The target was an AraC family transcriptional regulator from Alphaproteobacteria.

Target sequence: MGTVCEAIYADPADPRGSEAWGAELGMSGRTLARRFEAELGMSFRSWRRRLRLFKAIELLGGGMDVTQTAMELGYGSSSAFIYAFRTDMGCGPQTYMRGRMMSLVTR

Starting binder sequence: SELAEEILEYAEELKEEIDEATTGEEFDELFDKIDDMNAVVLTSPELSKKEKKFLKKLAEKLFKKLFFKVWRVFPERLRKRGKKKKKGKNR

Predicted starting complex, target first:
Amino acid sequence: MGTVCEAIYADPADPRGSEAWGAELGMSGRTLARRFEAELGMSFRSWRRRLRLFKAIELLGGGMDVTQTAMELGYGSSSAFIYAFRTDMGCGPQTYMRGRMMSLVTR
Amino acid sequence: SELAEEILEYAEELKEEIDEATTGEEFDELFDKIDDMNAVVLTSPELSKKEKKFLKKLAEKLFKKLFFKVWRVFPERLRKRGKKKKKGKNR
């Protein structure tokens, strides 16, 4: 039963997991997104993006550069990745990775 | 190390918060906390290789726990549509 979620987890750039989940629930991807936010108070897009961000942190922390990280996660450019990261996290990816050491205990 | 112990304590608290979370705002906050933990683990020079390996897996486990929780709760709430928990609950 968790196979659809496992598939999404394994390939954050591929929307096929979302389509399979919608089909399993008897609805279109658009209807899925609408109901997801209505029921959970969190958008489906935001939930999917959390996976991408977590994977980004792993890749960057492992030494992958920003451009390669963006491509690995299915962004069309490093600029698109940086923009998305900054929008969600409040700062760019390199700033975020360095700045977290100071704040963990207080958060 | 001392930092490793602090991170472990943070992670134990997150496990409980994930189990108790019910709102999108709580989910968002927990995702932020897990991301912060993972970033600290991956970039900290104070952690040994062994400590980093262990804490990295722990951060991944916490993320997966929360990610799959949201997946599990959605179809459950679809069937139980009656009312929605208040977003951003202050407790």

All structures here were modelled, so every effect on binding is a prediction, not a measurement.

The first mutant changed the binder's phenylalanine 31 to tyrosine and alanine 39 to serine, and computed binding went down sharply. Both positions lay in helix 2, where Phe31 had rested against the target's Met42, Trp47 and Arg50, and Ala39 against its Met97 and Arg100. Each mutation added a hydroxyl, which is costly to bury without a hydrogen-bond partner. That may have been the trouble, but the mutant could not be placed reliably on the target.

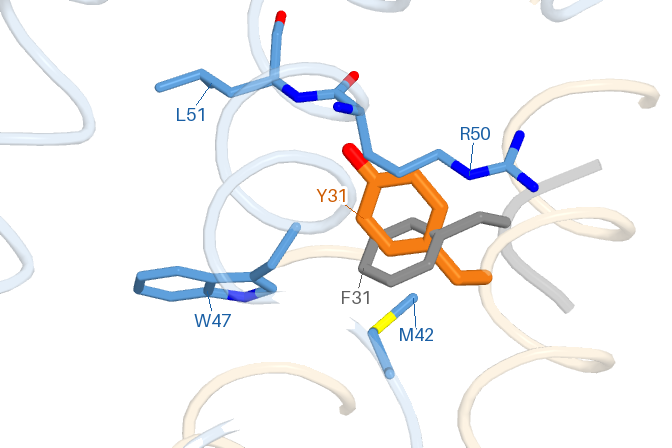
Phenylalanine 31 to tyrosine, overlaid on the earlier pose, with the old side chain gray, the new one orange, and target Met42, Trp47, Arg50 and Leu51 blue. Only one of the repeated predictions is pictured each time, with dashes for its possible hydrogen bonds; the description keeps to bonds found in a majority of the models.

Changing phenylalanine 63 to tryptophan and lysine 64 to glutamate, in the binder's helix 3, was predicted to be severely damaging. Phe63 had sat among the target's Tyr9, Arg50, Leu51 and Phe54, while Lys64 had formed a salt bridge with target Glu6. No dependable bound arrangement emerged. A bulkier ring could have crowded the site, and the charge reversal could have turned attraction into repulsion.

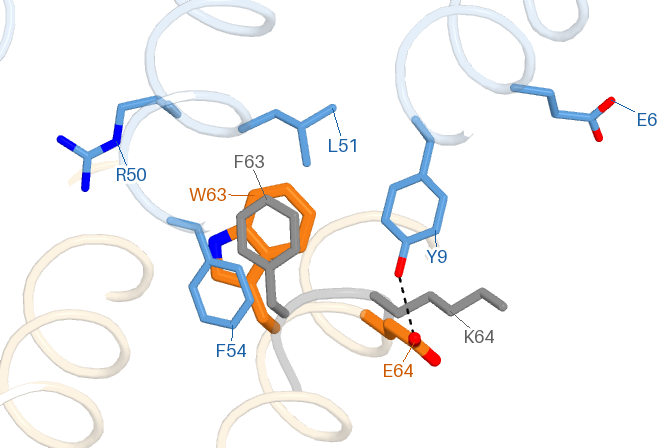
Phenylalanine 63 to tryptophan and lysine 64 to glutamate, with target Glu6, Tyr9, Arg50, Leu51 and Phe54.

Mutating aspartate 35 to methionine in helix 2 was predicted to boost binding. The aspartate had made a salt bridge with target Arg50, but it had also held its charge against the target's nonpolar Ile57 and Met89. Methionine kept those two neighbours, reached target Leu53 and Phe54, and hydrogen-bonded through its backbone to target Tyr96. A flexible, greasy side chain apparently suited this patch well enough to outweigh losing the salt bridge and some packing by binder Ile34 and Asn38. This mutant became the working design.

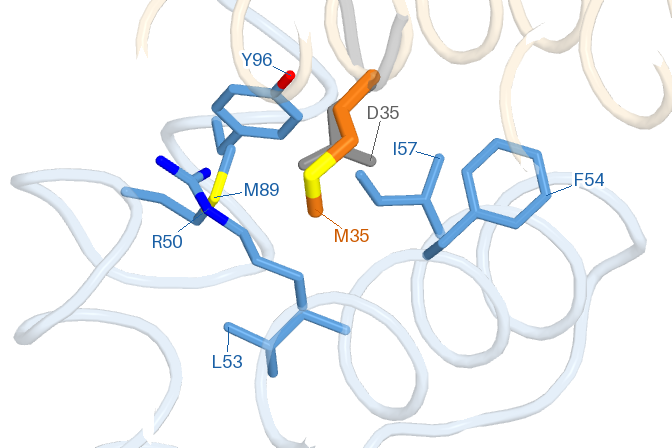
Aspartate 35 to methionine, with target Arg50, Leu53, Phe54, Ile57, Met89 and Tyr96.

With tryptophan 71 changed to isoleucine, the modelled interaction got weaker. From helix 3, the broad indole ring had spanned the target's Val4, Cys5, Leu25, Phe36 and Trp47. Isoleucine touched Cys5, Trp21 and Trp47 instead, and binder Val73 lost contact with target Leu40. The short, branched side chain probably filled this hydrophobic hollow less well, and Trp71 stayed.

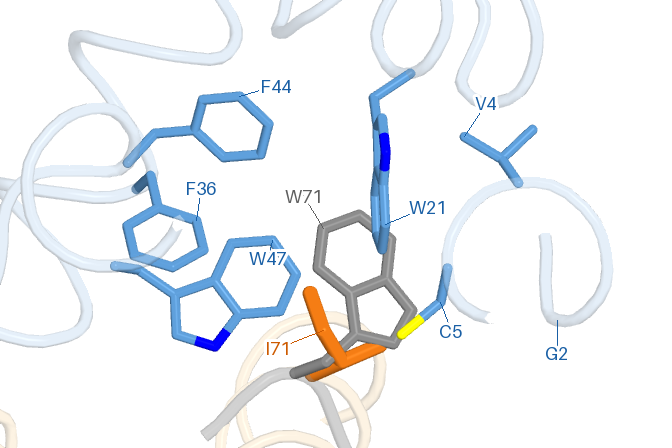
Tryptophan 71 to isoleucine, with target residues including Val4, Cys5, Trp21, Phe36 and Trp47.

Farther along helix 3, leucine 78 to isoleucine left computed binding about the same. Leucine had leaned on target Arg35, whereas isoleucine only grazed it. Loosening that contact seemed to matter little, and the working design kept its leucine.

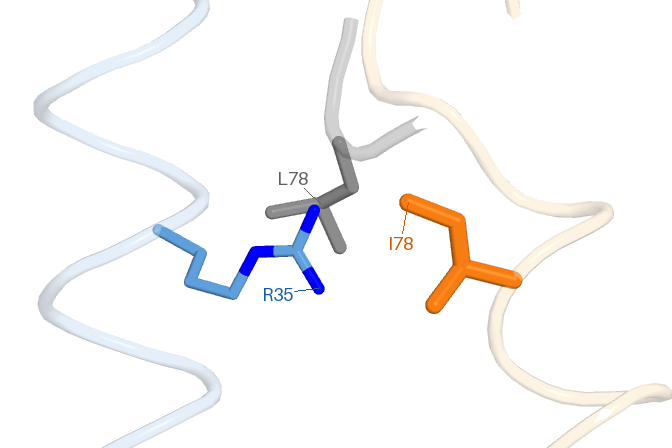
Leucine 78 to isoleucine beside target Arg35, with the old binder overlaid on the new pose.

A mutant combining phenylalanine 63 to threonine with phenylalanine 67 to tyrosine underperformed badly in silico. Of the target residues around the old Phe63 ring, threonine retained only Phe54. A helical turn away, Phe67 had contacted the target's Cys5, Ile8, Tyr9, Trp47 and Leu51, but tyrosine held just Trp47 and Leu51 and lost the backbone hydrogen bond to Trp47. Removing one ring may have unseated its neighbour, although this pair alone could not show which mutation was responsible.

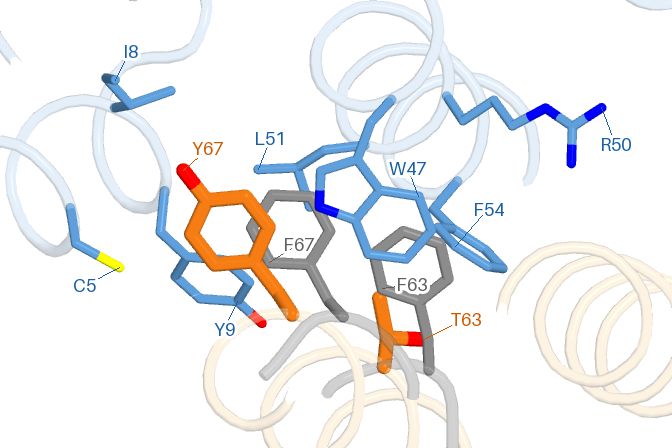
Phenylalanine 63 to threonine and phenylalanine 67 to tyrosine, with target residues including Tyr9, Trp47, Leu51 and Phe54.

Back in helix 2, isoleucine 34 to tyrosine was predicted to diminish binding greatly. Ile34 had only brushed target Phe54 in the working design, so its direct contacts did not explain the drop, and the mutant gave no trustworthy complex to inspect. One possibility was that there was no room for a large ring, either at the interface or between the binder's own helices.

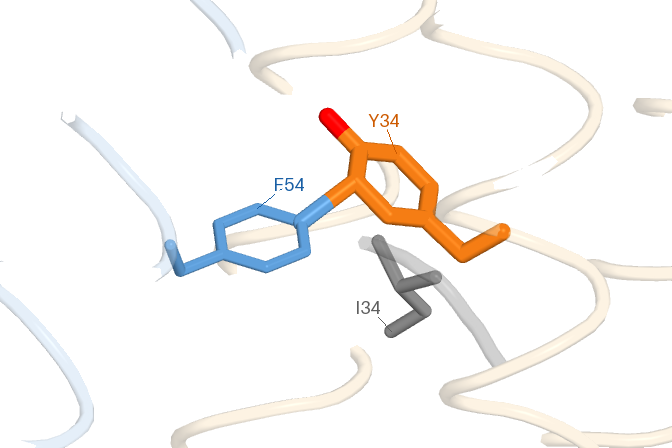
Isoleucine 34 to tyrosine, with target Phe54.

When phenylalanine 67 to valine was paired with tryptophan 71 to valine, the modelled interaction got far weaker. The two binder rings had together covered a wide, mostly nonpolar stretch of the target, including Val4, Cys5, Ile8, Phe36, Trp47 and Leu51. With valines in their place, the binder's position became uncertain. Valine is hydrophobic too, so the likely shortfall was in size and reach.

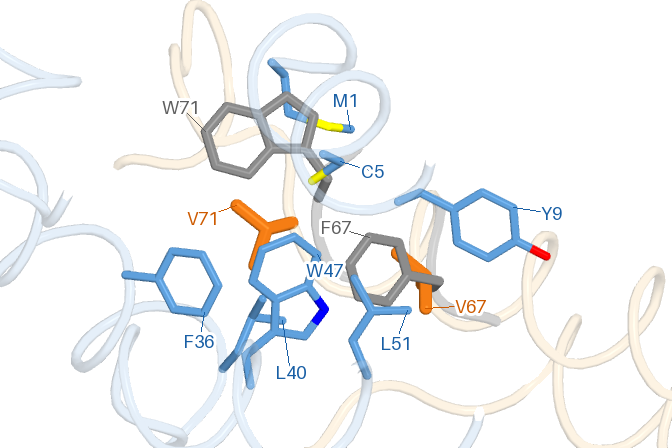
Phenylalanine 67 and tryptophan 71 each to valine, with target residues including Cys5, Tyr9, Phe36, Trp47 and Leu51.

The next mutant carried asparagine 38 to leucine and phenylalanine 67 to tyrosine, and it outperformed the working design in silico. In helix 2, Asn38 had touched only target Phe54, while leucine extended to Ile57 and Glu58, adding nonpolar bulk beside the binder's Met35. Tyr67 preserved the phenylalanine's contacts and added a hydrogen bond from its hydroxyl to the backbone of target Trp47. Either mutation could have supplied the gain, and both entered the working design. In hindsight, Thr63 looked the likelier culprit in the earlier pairing with Tyr67.

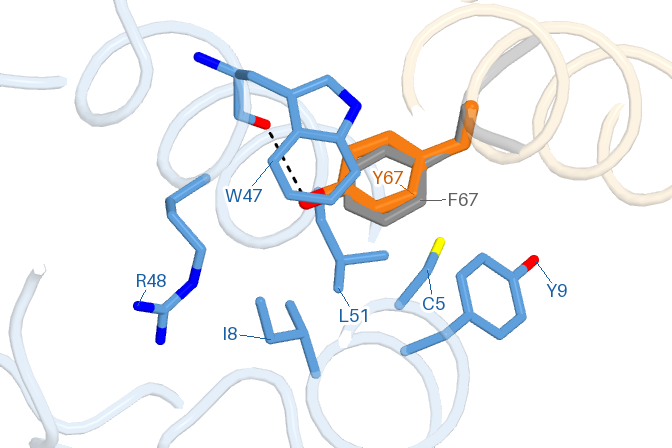
Phenylalanine 67 to tyrosine, with target Cys5, Ile8, Tyr9, Trp47, Arg48 and Leu51.

Lengthening aspartate 28 to glutamate in helix 2 was predicted to be tolerated, with no real change in binding. Both acids made a salt bridge and a backbone hydrogen bond to target Arg50. Glutamate also touched target Met42 and hydrogen-bonded to target Ser46, but those extras brought no evident benefit, perhaps because a longer side chain costs more to hold still. Asp28 was retained.

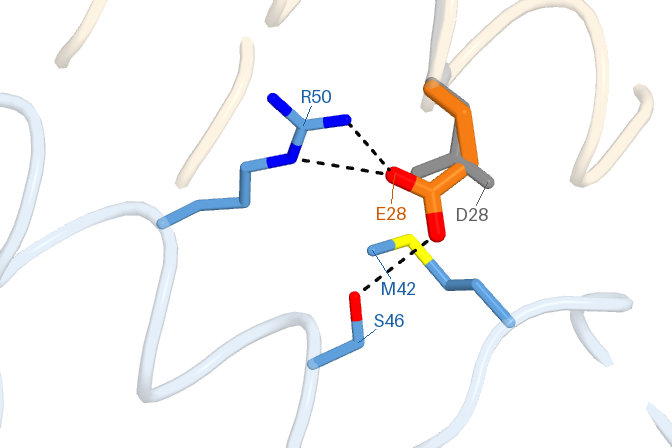
Aspartate 28 to glutamate, with target Met42, Ser46 and Arg50.

Alanine 39 to valine together with phenylalanine 74 to lysine sent computed binding steeply down. Phe74, in helix 3, had nestled among the target's Leu32, Arg35, Phe36, Glu39 and Leu40, and lysine found no lasting contact there. Val39 gained target Ile57, Met97 and Met101 as neighbours, but the binder shifted and its Asp32 lost the salt bridge to target Arg50. Trading a well-packed ring for a charge was a plausible cause, though the larger valine might also have pushed the binder aside.

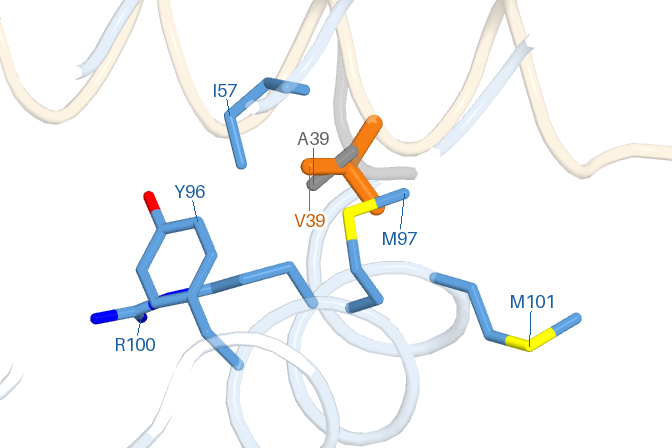
Alanine 39 to valine, with target Ile57, Tyr96, Met97, Arg100 and Met101.

Changing tryptophan 71 to methionine left the modelled interaction about as strong as before. Tryptophan had hydrogen-bonded to the backbone of target Met1 and covered Val4, Cys5, Leu25, Phe36 and Trp47. Methionine kept the target's Cys5 and Trp47 and found Ile8 and Trp21, while contacts elsewhere were both gained and lost. Being longer and more pliable than isoleucine, it may have adapted better to the hollow. The working design nevertheless kept Trp71.

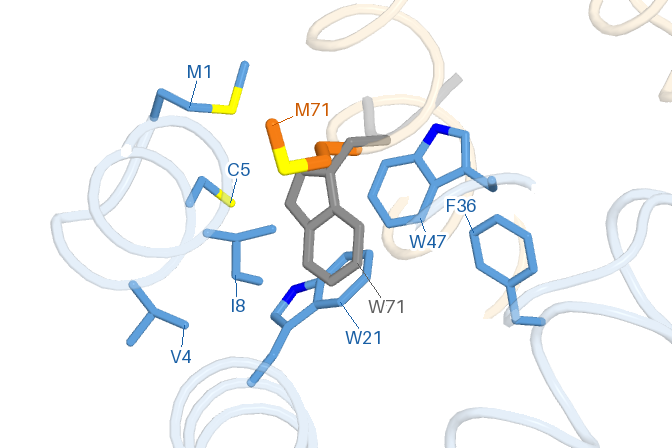
Tryptophan 71 to methionine, with target Met1, Val4, Cys5, Ile8, Trp21, Phe36 and Trp47.

The combination of phenylalanine 31 to tryptophan and phenylalanine 74 to tyrosine was predicted to be highly damaging. Trp31 stayed against target Arg50 but exchanged Met42 for Met89. Tyr74 left the pocket lined by the target's Leu32, Phe36 and Leu40 and merely skimmed Glu39. The whole binder moved, and its Asp32 again lost the salt bridge to target Arg50. At least one of these sites seemed unable to accommodate a larger, more polar ring.

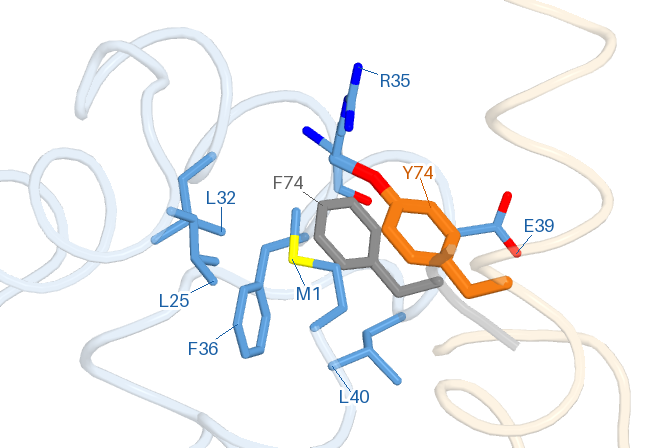
Phenylalanine 74 to tyrosine, with target residues including Leu32, Arg35, Phe36, Glu39 and Leu40.

Computed binding went far down with phenylalanine 63 to tyrosine plus lysine 64 to glutamine. Tyr63 hydrogen-bonded to the backbone of target Arg50 and Leu51, but its ring no longer lay against Tyr9 or Arg50. Binder Tyr67 also lost its contact with target Ile8 and the hydrogen bond from its own backbone to target Trp47. Gln64 touched target Tyr9 just as lysine had, so suspicion fell on the new hydroxyl, which may have found partners at the expense of the surrounding fit.

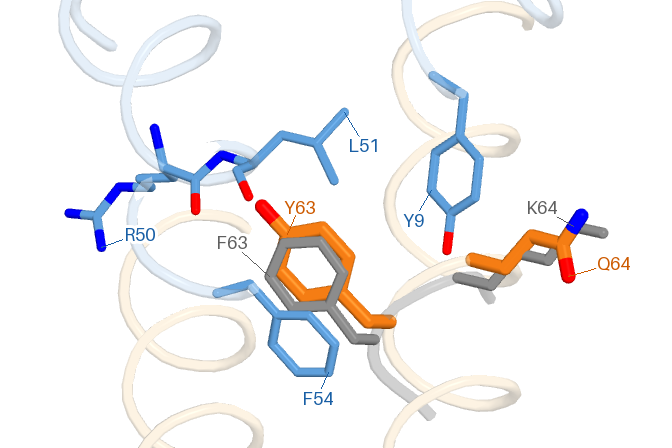
Phenylalanine 63 to tyrosine and lysine 64 to glutamine, with target Tyr9, Arg50, Leu51 and Phe54.

Shortening leucine 78 to valine was predicted to be tolerated, leaving binding essentially level. Leucine had rested on the target's Arg35 and Glu39, and valine scarcely reached either. As with isoleucine, the result suggested that packing at this edge of the interface contributed little. The mutation was not carried forward.

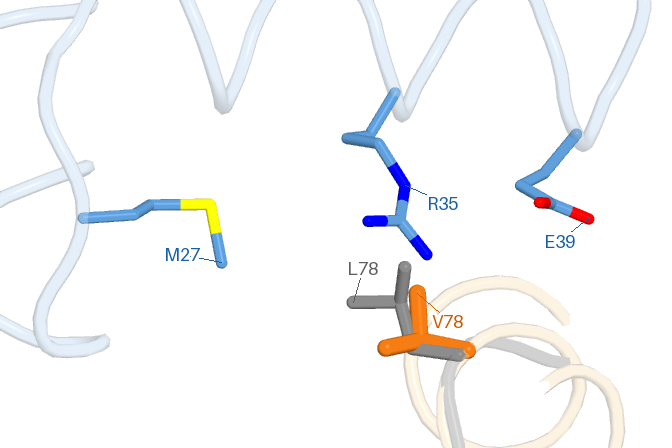
Leucine 78 to valine, with target Met27, Arg35 and Glu39.

A mutant with isoleucine 7 to tyrosine in helix 1 and alanine 59 to glycine in helix 3 underperformed in silico. Ile7 had made no consistent target contact, and tyrosine only brushed the target's Val105 and Thr106. Position 59 was in marginal contact with target Phe54 both before and after. These contacts explained little. Glycine tends to destabilize helices and tyrosine could have disturbed the binder's own packing, so the effect may have been indirect.

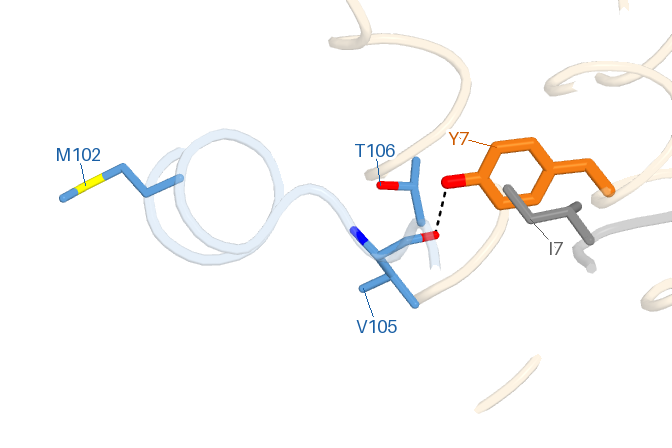
Isoleucine 7 to tyrosine, with target Met102, Val105 and Thr106.

Pairing phenylalanine 27 to leucine with phenylalanine 63 to tryptophan made the modelled interaction much weaker. Phe27, in helix 2, had lain against target Met42, while leucine had no stable partner on the target. Trp63 kept the target's Arg50, Leu51 and Phe54 but lost Tyr9, and binder Tyr67 suffered the same losses as it had beside Tyr63. The repetition suggested that extra bulk at position 63 unsettled its neighbour, although Leu27 may have shared the blame.

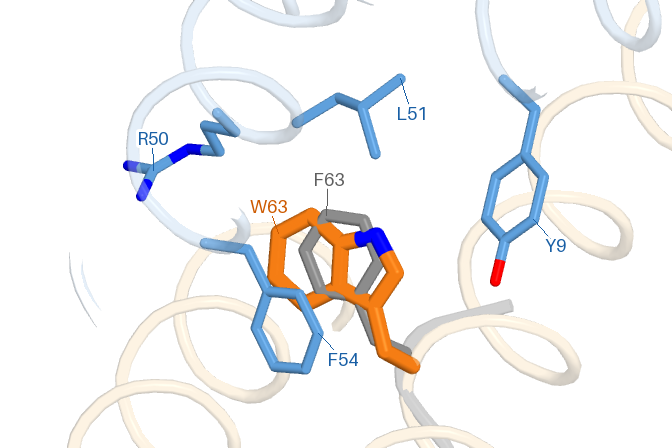
Phenylalanine 63 to tryptophan, with target Tyr9, Arg50, Leu51 and Phe54.

Computed binding held roughly steady after aspartate 32 to glutamate and phenylalanine 68 to histidine. Glu32 gave up the salt bridge with target Arg50 and only just reached Tyr96. In helix 3, His68 kept the phenylalanine's contacts with target Cys5 and Tyr9 but not Glu6. The salt bridge from position 32 thus appeared dispensable, possibly because binder Asp28 paired with the same arginine. Neither mutation was adopted.

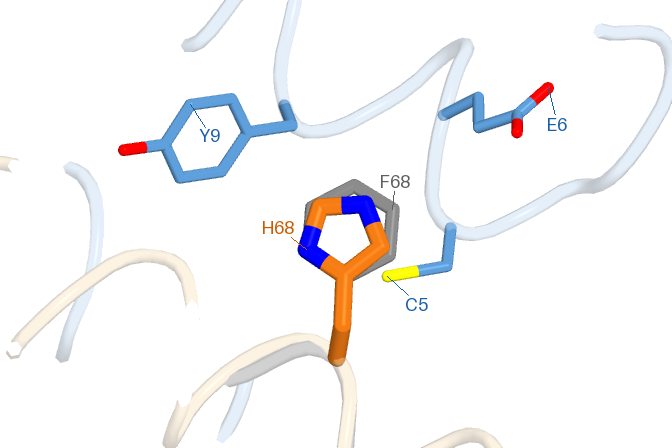
Phenylalanine 68 to histidine, with target Cys5, Glu6 and Tyr9.

Changing aspartate 36 to alanine and proline 75 to glutamate was predicted to be advantageous. In helix 2, alanine kept the backbone hydrogen bond to target Tyr96 but lost the aspartate's side-chain hydrogen bond to that residue and its salt bridge with target Arg100. In helix 3, Glu75 settled against target Met1, which proline had hardly touched. The contacts alone did not clearly account for the gain. Both new residues favor helices more than those they replaced, so a steadier binder was a reasonable inference. Both mutations were kept.

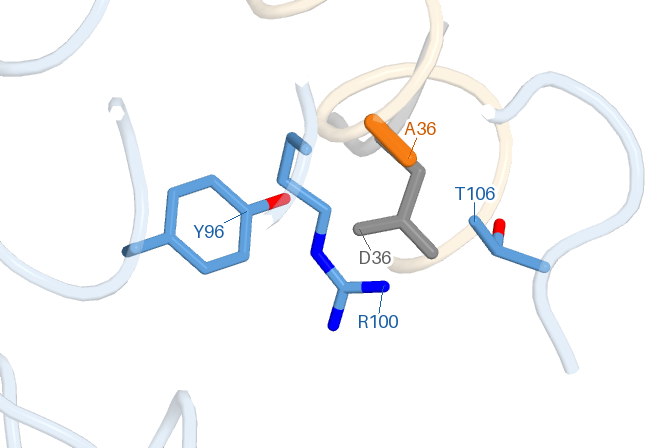
Aspartate 36 to alanine, with target Tyr96, Arg100 and Thr106.

That mutant was the best design overall, and it far outperformed the starting binder in silico, with a confidently predicted interface. It carried aspartate 35 to methionine, aspartate 36 to alanine, asparagine 38 to leucine, phenylalanine 67 to tyrosine and proline 75 to glutamate.

Final binder sequence: SELAEEILEYAEELKEEIDEATTGEEFDELFDKIMAMLAVVLTSPELSKKEKKFLKKLAEKLFKKLYFKVWRVFEERLRKRGKKKKKGKNR

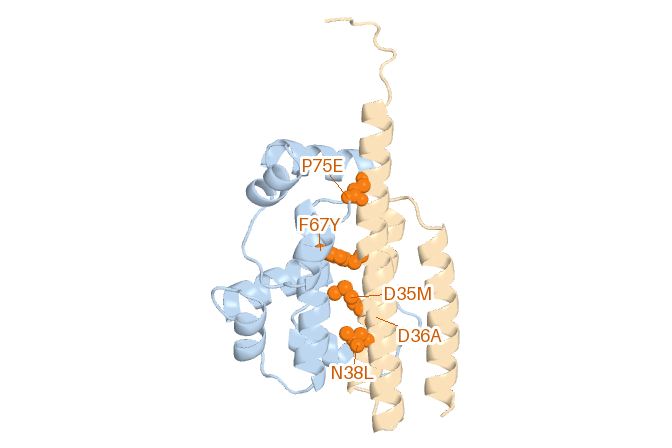
The final complex, with the target pale blue, the binder pale orange, and side chains that differ from the start as orange spheres.

Against this target, the predictions favored a row of closely fitted hydrophobic side chains along binder helix 3. Phe63 lay between the target's Tyr9 and Phe54, Tyr67 against its Trp47 and Leu51, and Phe74 among its Leu32, Phe36 and Leu40. Binder position 71 called for reach, with tryptophan or methionine preferred over short, branched residues. Position 78 was forgiving, and position 68 accepted histidine.

On binder helix 2, the predictions favored methionine at 35, and possibly leucine at 38, over polar residues facing the target's Phe54 and Ile57. The best design also retained Phe27 and Phe31 against target Met42 and an acid at 28 beside target Arg50. Helix-friendly residues at binder positions 36 and 75 were favored as a pair.

The changes to avoid, by these predictions, were tyrosine at binder position 34, valines in place of the rings at 67 and 71, and replacement of the phenylalanines at 31, 63 and 74, although those three were only ever altered alongside another mutation. Extra hydrogen bonds and salt bridges were no guarantee of stronger computed binding, and a new polar group appeared welcome chiefly where it left the hydrophobic fit intact.